# Side-chain replacements in a nanobody against thioredoxin

The target was thioredoxin from Loigolactobacillus.

Target sequence: MAVNSKATNFFSLIQQEWVLVDFWAAWCTPCQKTTPILLACEKEIPAVHVVRVNVDEEPTIAEKCQVQGLPTLMIFHNGKPVRRVAGYQPKERVRAALADLNVF

Starting nanobody, numbered sequentially along the chain: QVQLVESGGGVVQPGRSLRLSCAASGFISNILYMGWYRQAPGKQRELVASIEIIFGETNYADSVKGRFTISRDNSKNTMYLQMNSLKPEDTAVYYCATGSGAGPADYEYWGQGTQVTVSS

This is the structural model for those sequences.
């Protein structure tokens, strides 16, 4: 289950071993396709945790992560950002990025 | 278009210092890492130093640890490489680059390079 982050817990949530952060907004139509892809990855890959950040509700998190467009995915490893993926990506490309990072 | 322009290369004697600069112009989006690579004639391009732009963590090749320092000036959109105690083995073309991840395949924008030559 993807977790919706707030400013008070975001930096704690990214400390898990592998975190896929989904930056989204209600006005972002391609962001709507991201949720089932991320849930599938989280279900299939036990080490992966999904955190969702609404950029309108959490602009400080989006600014700190220098998010410039939506959707944006960031992959964290033990609290360190290791990959940024701009724009909508189909499931196979998300899984390919995780494989390149040796997540599974 | 995005352009990265290196400066500060030259010919120096062993043991001297140089400071390389990388100025970015145009709009650079989707970056997570900035770095310096180098390539000597007949050798593969290798990472020298990188900096992750969100939290500022740095990484260095073993061959330059303790001698080189990467830094960034956010107000001028400029990255630097301070190169101290230069050795003939540091002779190479030095490239600045930006990328969406830490690996060499993730670096999408590259400068034209600046020559550094260390010889007596």
């Amino acid at each position: 289950m993807a977790v919706n982050s707030k400013a008070t817990n975001f930096f704690s949530l990214i400390q898990q071993e592998w975190v896929l952060v989904d930056f989204w907004a209600a006005w972002c139509t391609p962001c709507q396709k991201t949720t089932p892809i991320l849930l599938a990855c989280e279900k299939e890959i036990p080490a992966v945790h999904v955190v969702r950040v609404n950029v309108d509700e959490e602009p400080t998190i989006a600014e700190k992560c220098q998010v410039q467009g939506l959707p944006t995915l960031m992959i964290f490893h033990n609290g360190k950002p290791v990959r940024r993926v701009a724009g909508y990506q189909p499931k196979e490309r998300v899984r390919a990025a995780l494989a390149d990072l040796n997540v599974f | 278009q995005v352009q990265l322009v290196e400066s500060g290369g030259g010919v120096v004697q062993p043991g001297r210092s140089l400071r390389l600069s990388c100025a970015a112009s145009g709009f650079i989006s989707n970056i997570l890492y900035m770095g310096w690579y180098r390539q000597a004639p007949g050798k593969q391009r290798e990472l020298v130093a990188s900096i992750e732009i969100i939290f500022g963590e740095t990484n260095y090749a073993d061959s330059v640890k303790g001698r080189f320092t990467i830094s960034r000036d956010n107000s001028k959109n400029t990255m630097y490489l301070q190169m101290n105690s230069l050795k003939p083995e540091d002779t190479a073309v030095y490239y600045c680059a930006t990328g969406s991840g830490a690996g060499p395949a993730d670096y999408e924008y590259w400068g034209q390079g600046t020559q550094v030559t260390v010889s007596s």

All structures and binding outcomes described here were predicted by computation rather than measured.

## Trial 1: N30→S and I54→E

Replacing N30 in CDR1 with serine and I54 in CDR2 with glutamate was computed to be strongly unfavorable relative to the starting nanobody, which remained the template. N30 had rested against target A86, and I54 against target C65, Q66 and P81. The variant could not be placed reliably on the target. A charge at a partly nonpolar contact may have been costly, but the two replacements were not tested separately.

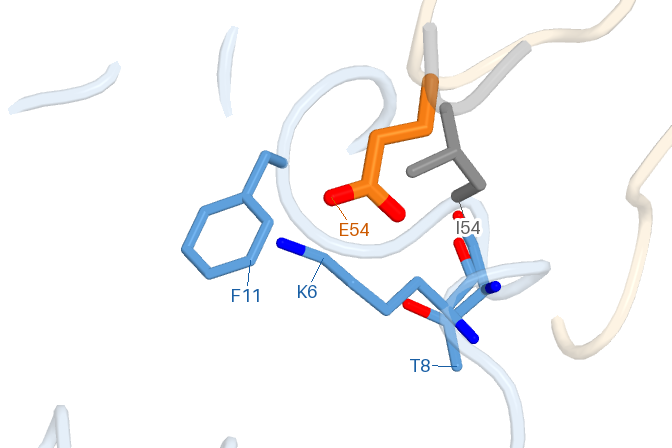
I54→E near target K6, T8 and F11, with the old binder laid onto the new pose, the old side chain gray, the new one orange and target residues blue. Throughout, dashed lines are the polar contacts of just the one model drawn; only those that persist from model to model count as bonds in the text.

## Trial 2: S29→D

The CDR1 replacement S29→D was computed to be neutral and was not kept. Serine had only grazed target Q68, whereas aspartate lay against target A86, and binder I54 gained a backbone hydrogen bond to target K64. These added contacts brought no predicted advantage.

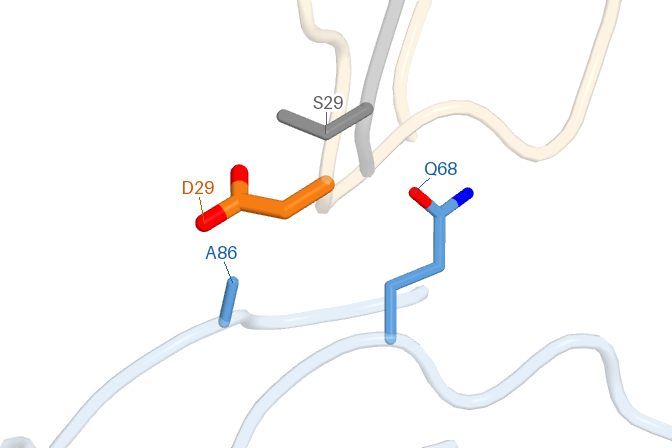
S29→D with target Q68 and A86.

## Trial 3: E57→W

In CDR2, E57→W was computed to be favorable, and the variant became the template. A salt bridge to target K80 gave way to packing against the same lysine, whose long aliphatic stem can suit an aromatic ring. Binder F55 also reached target F76, and binder A102 formed a backbone-to-backbone hydrogen bond with target V82. Together these gains may have outweighed the loss of the salt bridge and of binder I54's contacts with target Q66 and P81.

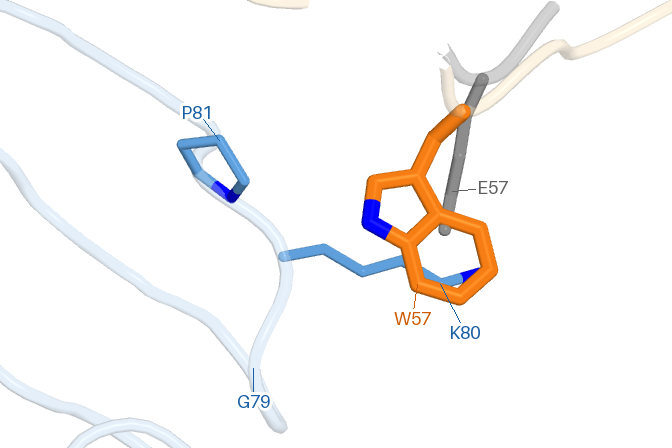
E57→W with target G79, K80 and P81.

## Trial 4: I31→L

The computed effect of I31→L in CDR1 was favorable, so L31 joined W57 in the template. Both isomers made a backbone hydrogen bond to target R84. Binder I54 gained one to target K64, but that bond had appeared without benefit in trial 2, leaving this improvement unexplained by the contacts.

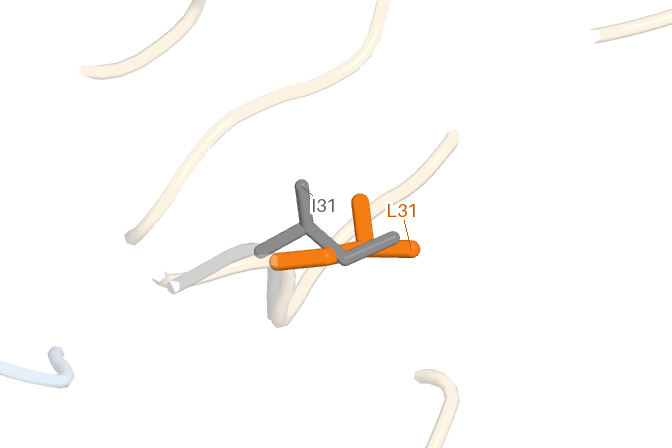
I31→L, with no target residue near enough to draw.

## Trial 5: Y33→W

Y33→W in CDR1 was computed to be unfavorable, and tyrosine stayed. Tryptophan preserved the hydrogen bond to the backbone of target P81 but leaned against target K80 instead of V82. Although binder I54 regained contact with target Q66, the backbone hydrogen bonds from binder L31 to target R84 and from I54 to target K64 disappeared. The larger ring may have nudged both loops out of position.

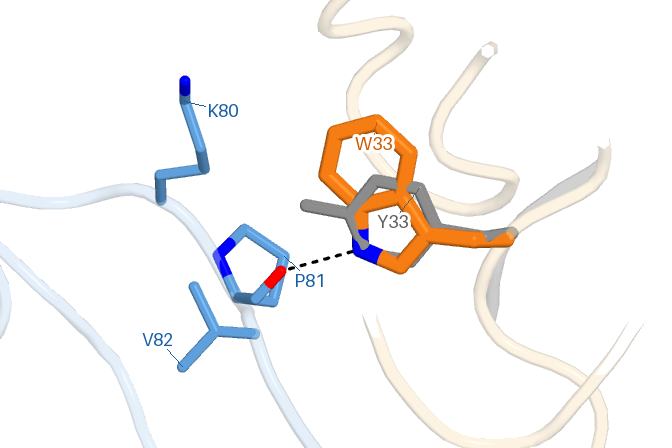
Y33→W with target K80, P81 and V82.

## Trial 6: L31→W and A102→R

Together, L31→W in CDR1 and A102→R in CDR3 were computed to be unfavorable, and neither entered the template. W31 retained the backbone hydrogen bond to target R84, while R102 retained the one to target V82 and added packing there. Binder I54 lost its bond to target K64. Either bulky side chain could have been hard to accommodate, but the contacts did not single one out.

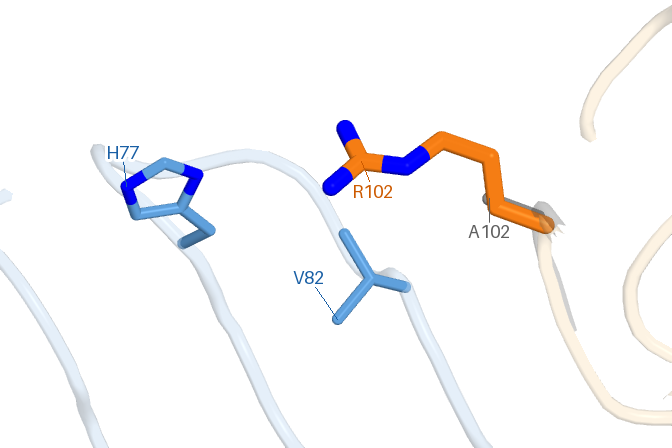
A102→R with target H77 and V82.

## Trial 7: A102→V and G103→L

The neighboring CDR3 replacements A102→V and G103→L were computed to be favorable, and both were carried into the template. Valine kept alanine's backbone pairing with target V82 and also nestled against that residue. Glycine had made no lasting contact, whereas leucine reached D100 and L101 on a target helix. Covering more nonpolar surface plausibly helped, though the gain could be assigned only to the pair.

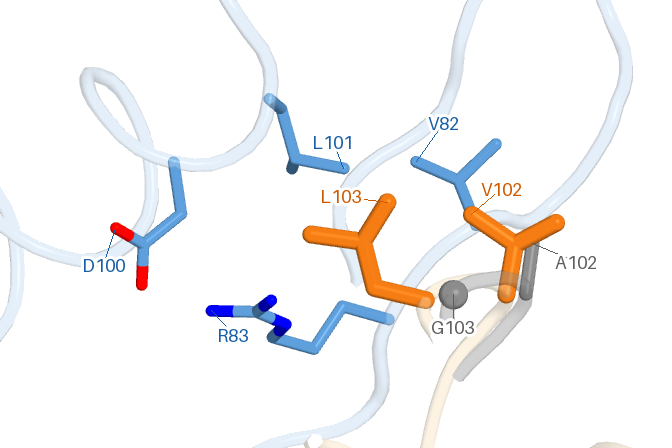
A102→V and G103→L with target V82, R83, D100 and L101.

## Trial 8: E52→I

For E52→I in CDR2, the computed outcome was strongly unfavorable, and the template stood. Glutamate had sat against target P81; with isoleucine, no dependable binding arrangement emerged. A nonpolar residue might seem a good partner for proline, but glutamate's polarity or its unbranched stem may have been needed to support the loop.

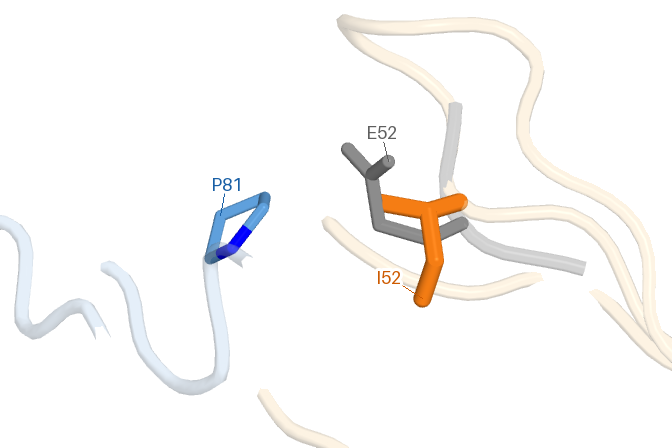
E52→I with target P81.

## Trial 9: S29→N

S29→N was computed to make little difference, so serine was retained. Both side chains merely brushed target Q68. Taken with the aspartate result, this suggested a peripheral position that tolerated small polar residues.

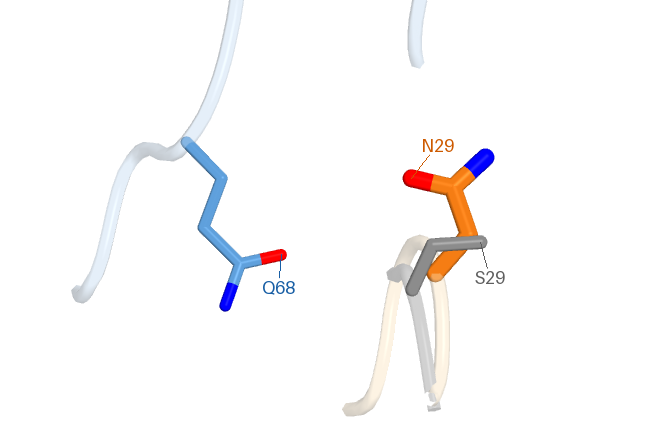
S29→N with target Q68.

## Trial 10: I53→V

Shortening a CDR2 side chain through I53→V was computed to be neutral, leaving the template unchanged. Isoleucine had made only glancing contact with target Q66, while valine formed a backbone hydrogen bond to it. Such a bond can simply replace one to water, which may explain the absence of a gain.

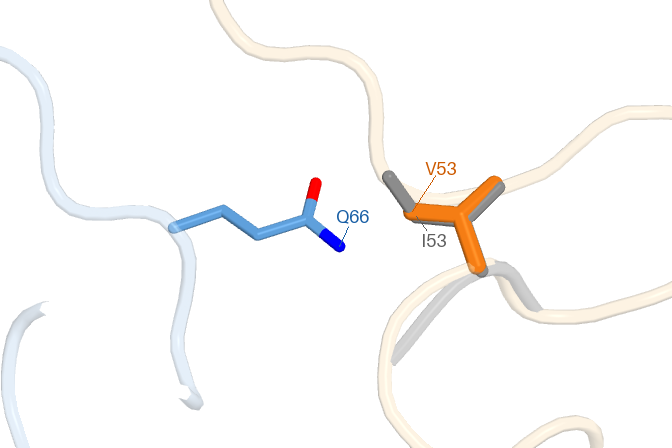
I53→V with target Q66.

## Trial 11: L103→F

L103→F in CDR3 was computed to be unfavorable and was set aside. Leucine had contacted both D100 and L101 of the target, but phenylalanine held only L101. The flat, rigid ring apparently fitted this helix surface less well than the branched aliphatic chain, although both are hydrophobic.

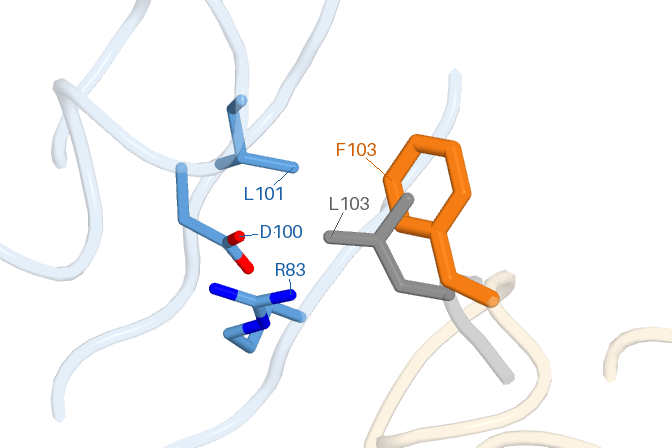
L103→F with target R83, D100 and L101.

## Trial 12: I53→L and V102→A

Combining I53→L with V102→A gave an unfavorable computed result, and the template kept I53 and V102. L53 gained a backbone hydrogen bond to target Q66, and A102 maintained both the backbone pairing and the packing with target V82. Elsewhere, binder I54 touched target Q66 but lost its bond to K64, binder F27 left target Q68, and binder L31 lost its bond to target R84. The nanobody may have shifted as a whole, with either replacement or both responsible.

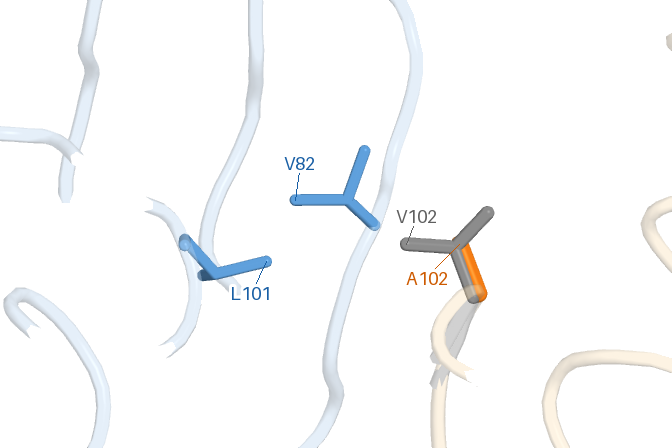
V102→A with target V82 and L101.

## Trial 13: L32→I

The CDR1 replacement L32→I was computed to be unfavorable, so leucine remained. It had lain across target P81, V82 and R83, whereas isoleucine contacted P81, R83 and R84. Moving the branch closer to the backbone probably impaired the fit around target V82, even with side-chain size unchanged.

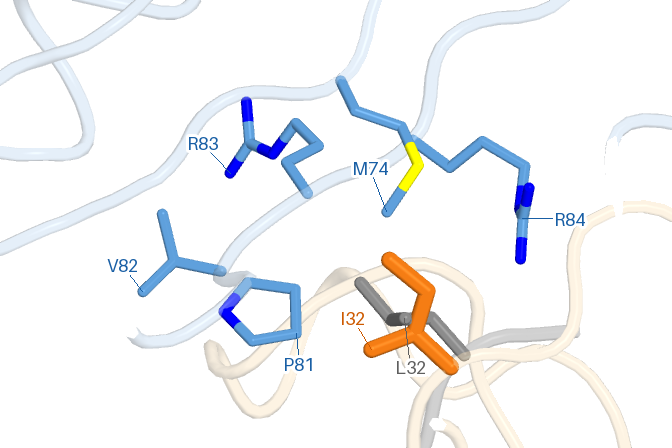
L32→I with target M74, P81, V82, R83 and R84.

## Trial 14: I53→Q

No appreciable change was computed for I53→Q, which was not adopted. Like valine and leucine, glutamine turned a faint contact with target Q66 into a backbone hydrogen bond. Binder I54 lost its bond to target K64 with no net penalty, a further sign that this bond alone did not decide outcomes.

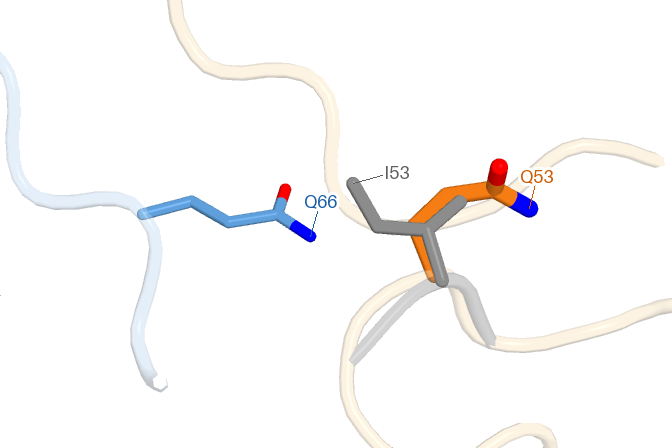
I53→Q with target Q66.

## Trial 15: D106→P

D106→P in CDR3 was computed to be strongly unfavorable, and aspartate stayed in the template. Proline still touched target R83 but could not reproduce aspartate's salt bridge with it. CDR1 also loosened: binder F27 lost target Q68, and binder N30 and L31 lost their contacts with target R84, although binder I54 gained target Q66. Both the missing charge and proline's constraint on the backbone may have contributed.

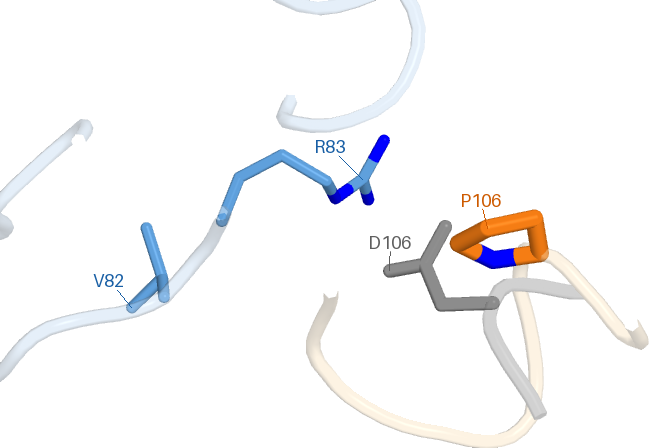
D106→P with target V82 and R83.

## Trial 16: G101→D

With G101→D in CDR3, the computed effect was strongly unfavorable, and the template was unchanged. Glycine had skimmed target V82 and R83, while the aspartate variant had no trustworthy placement on the target. Despite the nearby arginine's complementary charge, there may have been no room for aspartate, or the loop may have required backbone angles that favor glycine.

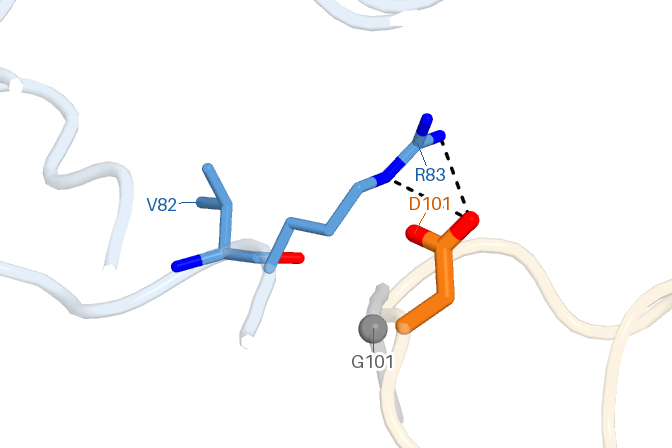
G101→D with target V82 and R83.

## The resulting nanobody: I31→L, E57→W, A102→V and G103→L

The best design was the template established in trial 7. Its binding was computed to be far more favorable than that of the starting nanobody, and its interface was predicted with confidence.

Final sequence: QVQLVESGGGVVQPGRSLRLSCAASGFISNLLYMGWYRQAPGKQRELVASIEIIFGWTNYADSVKGRFTISRDNSKNTMYLQMNSLKPEDTAVYYCATGSGVLPADYEYWGQGTQVTVSS

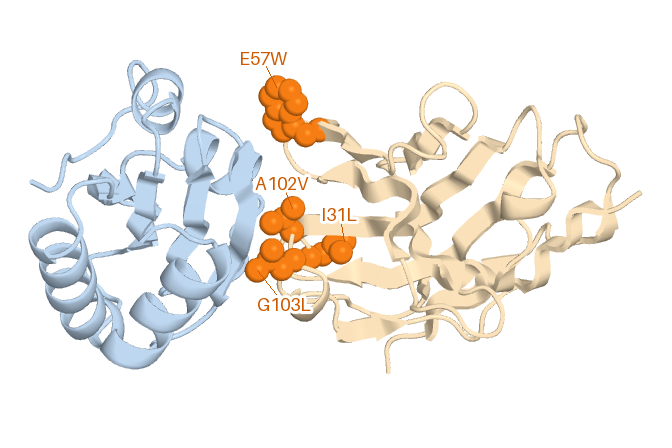
The whole final complex, with the target pale blue, the binder pale orange and the side chains that differ from the start as orange spheres.

## What this target wants from a binder

The predictions favored a binder that followed the target strand from K80 to A86 closely. Binder L31 and S100 made backbone hydrogen bonds to target R84, and binder V102 paired with the backbone of target V82. Around those bonds, the preferred binder side chains were leucine at 31 and 32, tyrosine at 33 bonding to the backbone of target P81, tryptophan at 57 against target K80, and aspartate at 106 opposite target R83.

Beside the strand, the favored design offered hydrophobic surfaces. Binder I54 met target K64, C65 and M74, while binder F55, which was never varied, lay among target F11, I14, K64, F76 and P81. In CDR3, the predictions favored the aliphatic pair V102 and L103, which spanned target V82 and the helix bearing D100 and L101. Binder positions 29 and 53 accepted the single replacements tried without offering a gain.

The predictions argued against larger rings at binder positions 33 and 103, isoleucine at 32 or 52, aspartate in place of G101, and proline in place of D106. Serine at 30 with glutamate at 54, tryptophan at 31 with arginine at 102, and leucine at 53 with alanine at 102 were disfavored as pairs. Overall, the predictions favored added nonpolar contact where its shape fitted and where the backbone bonds to the strand and the salt bridge to target R83 stayed intact.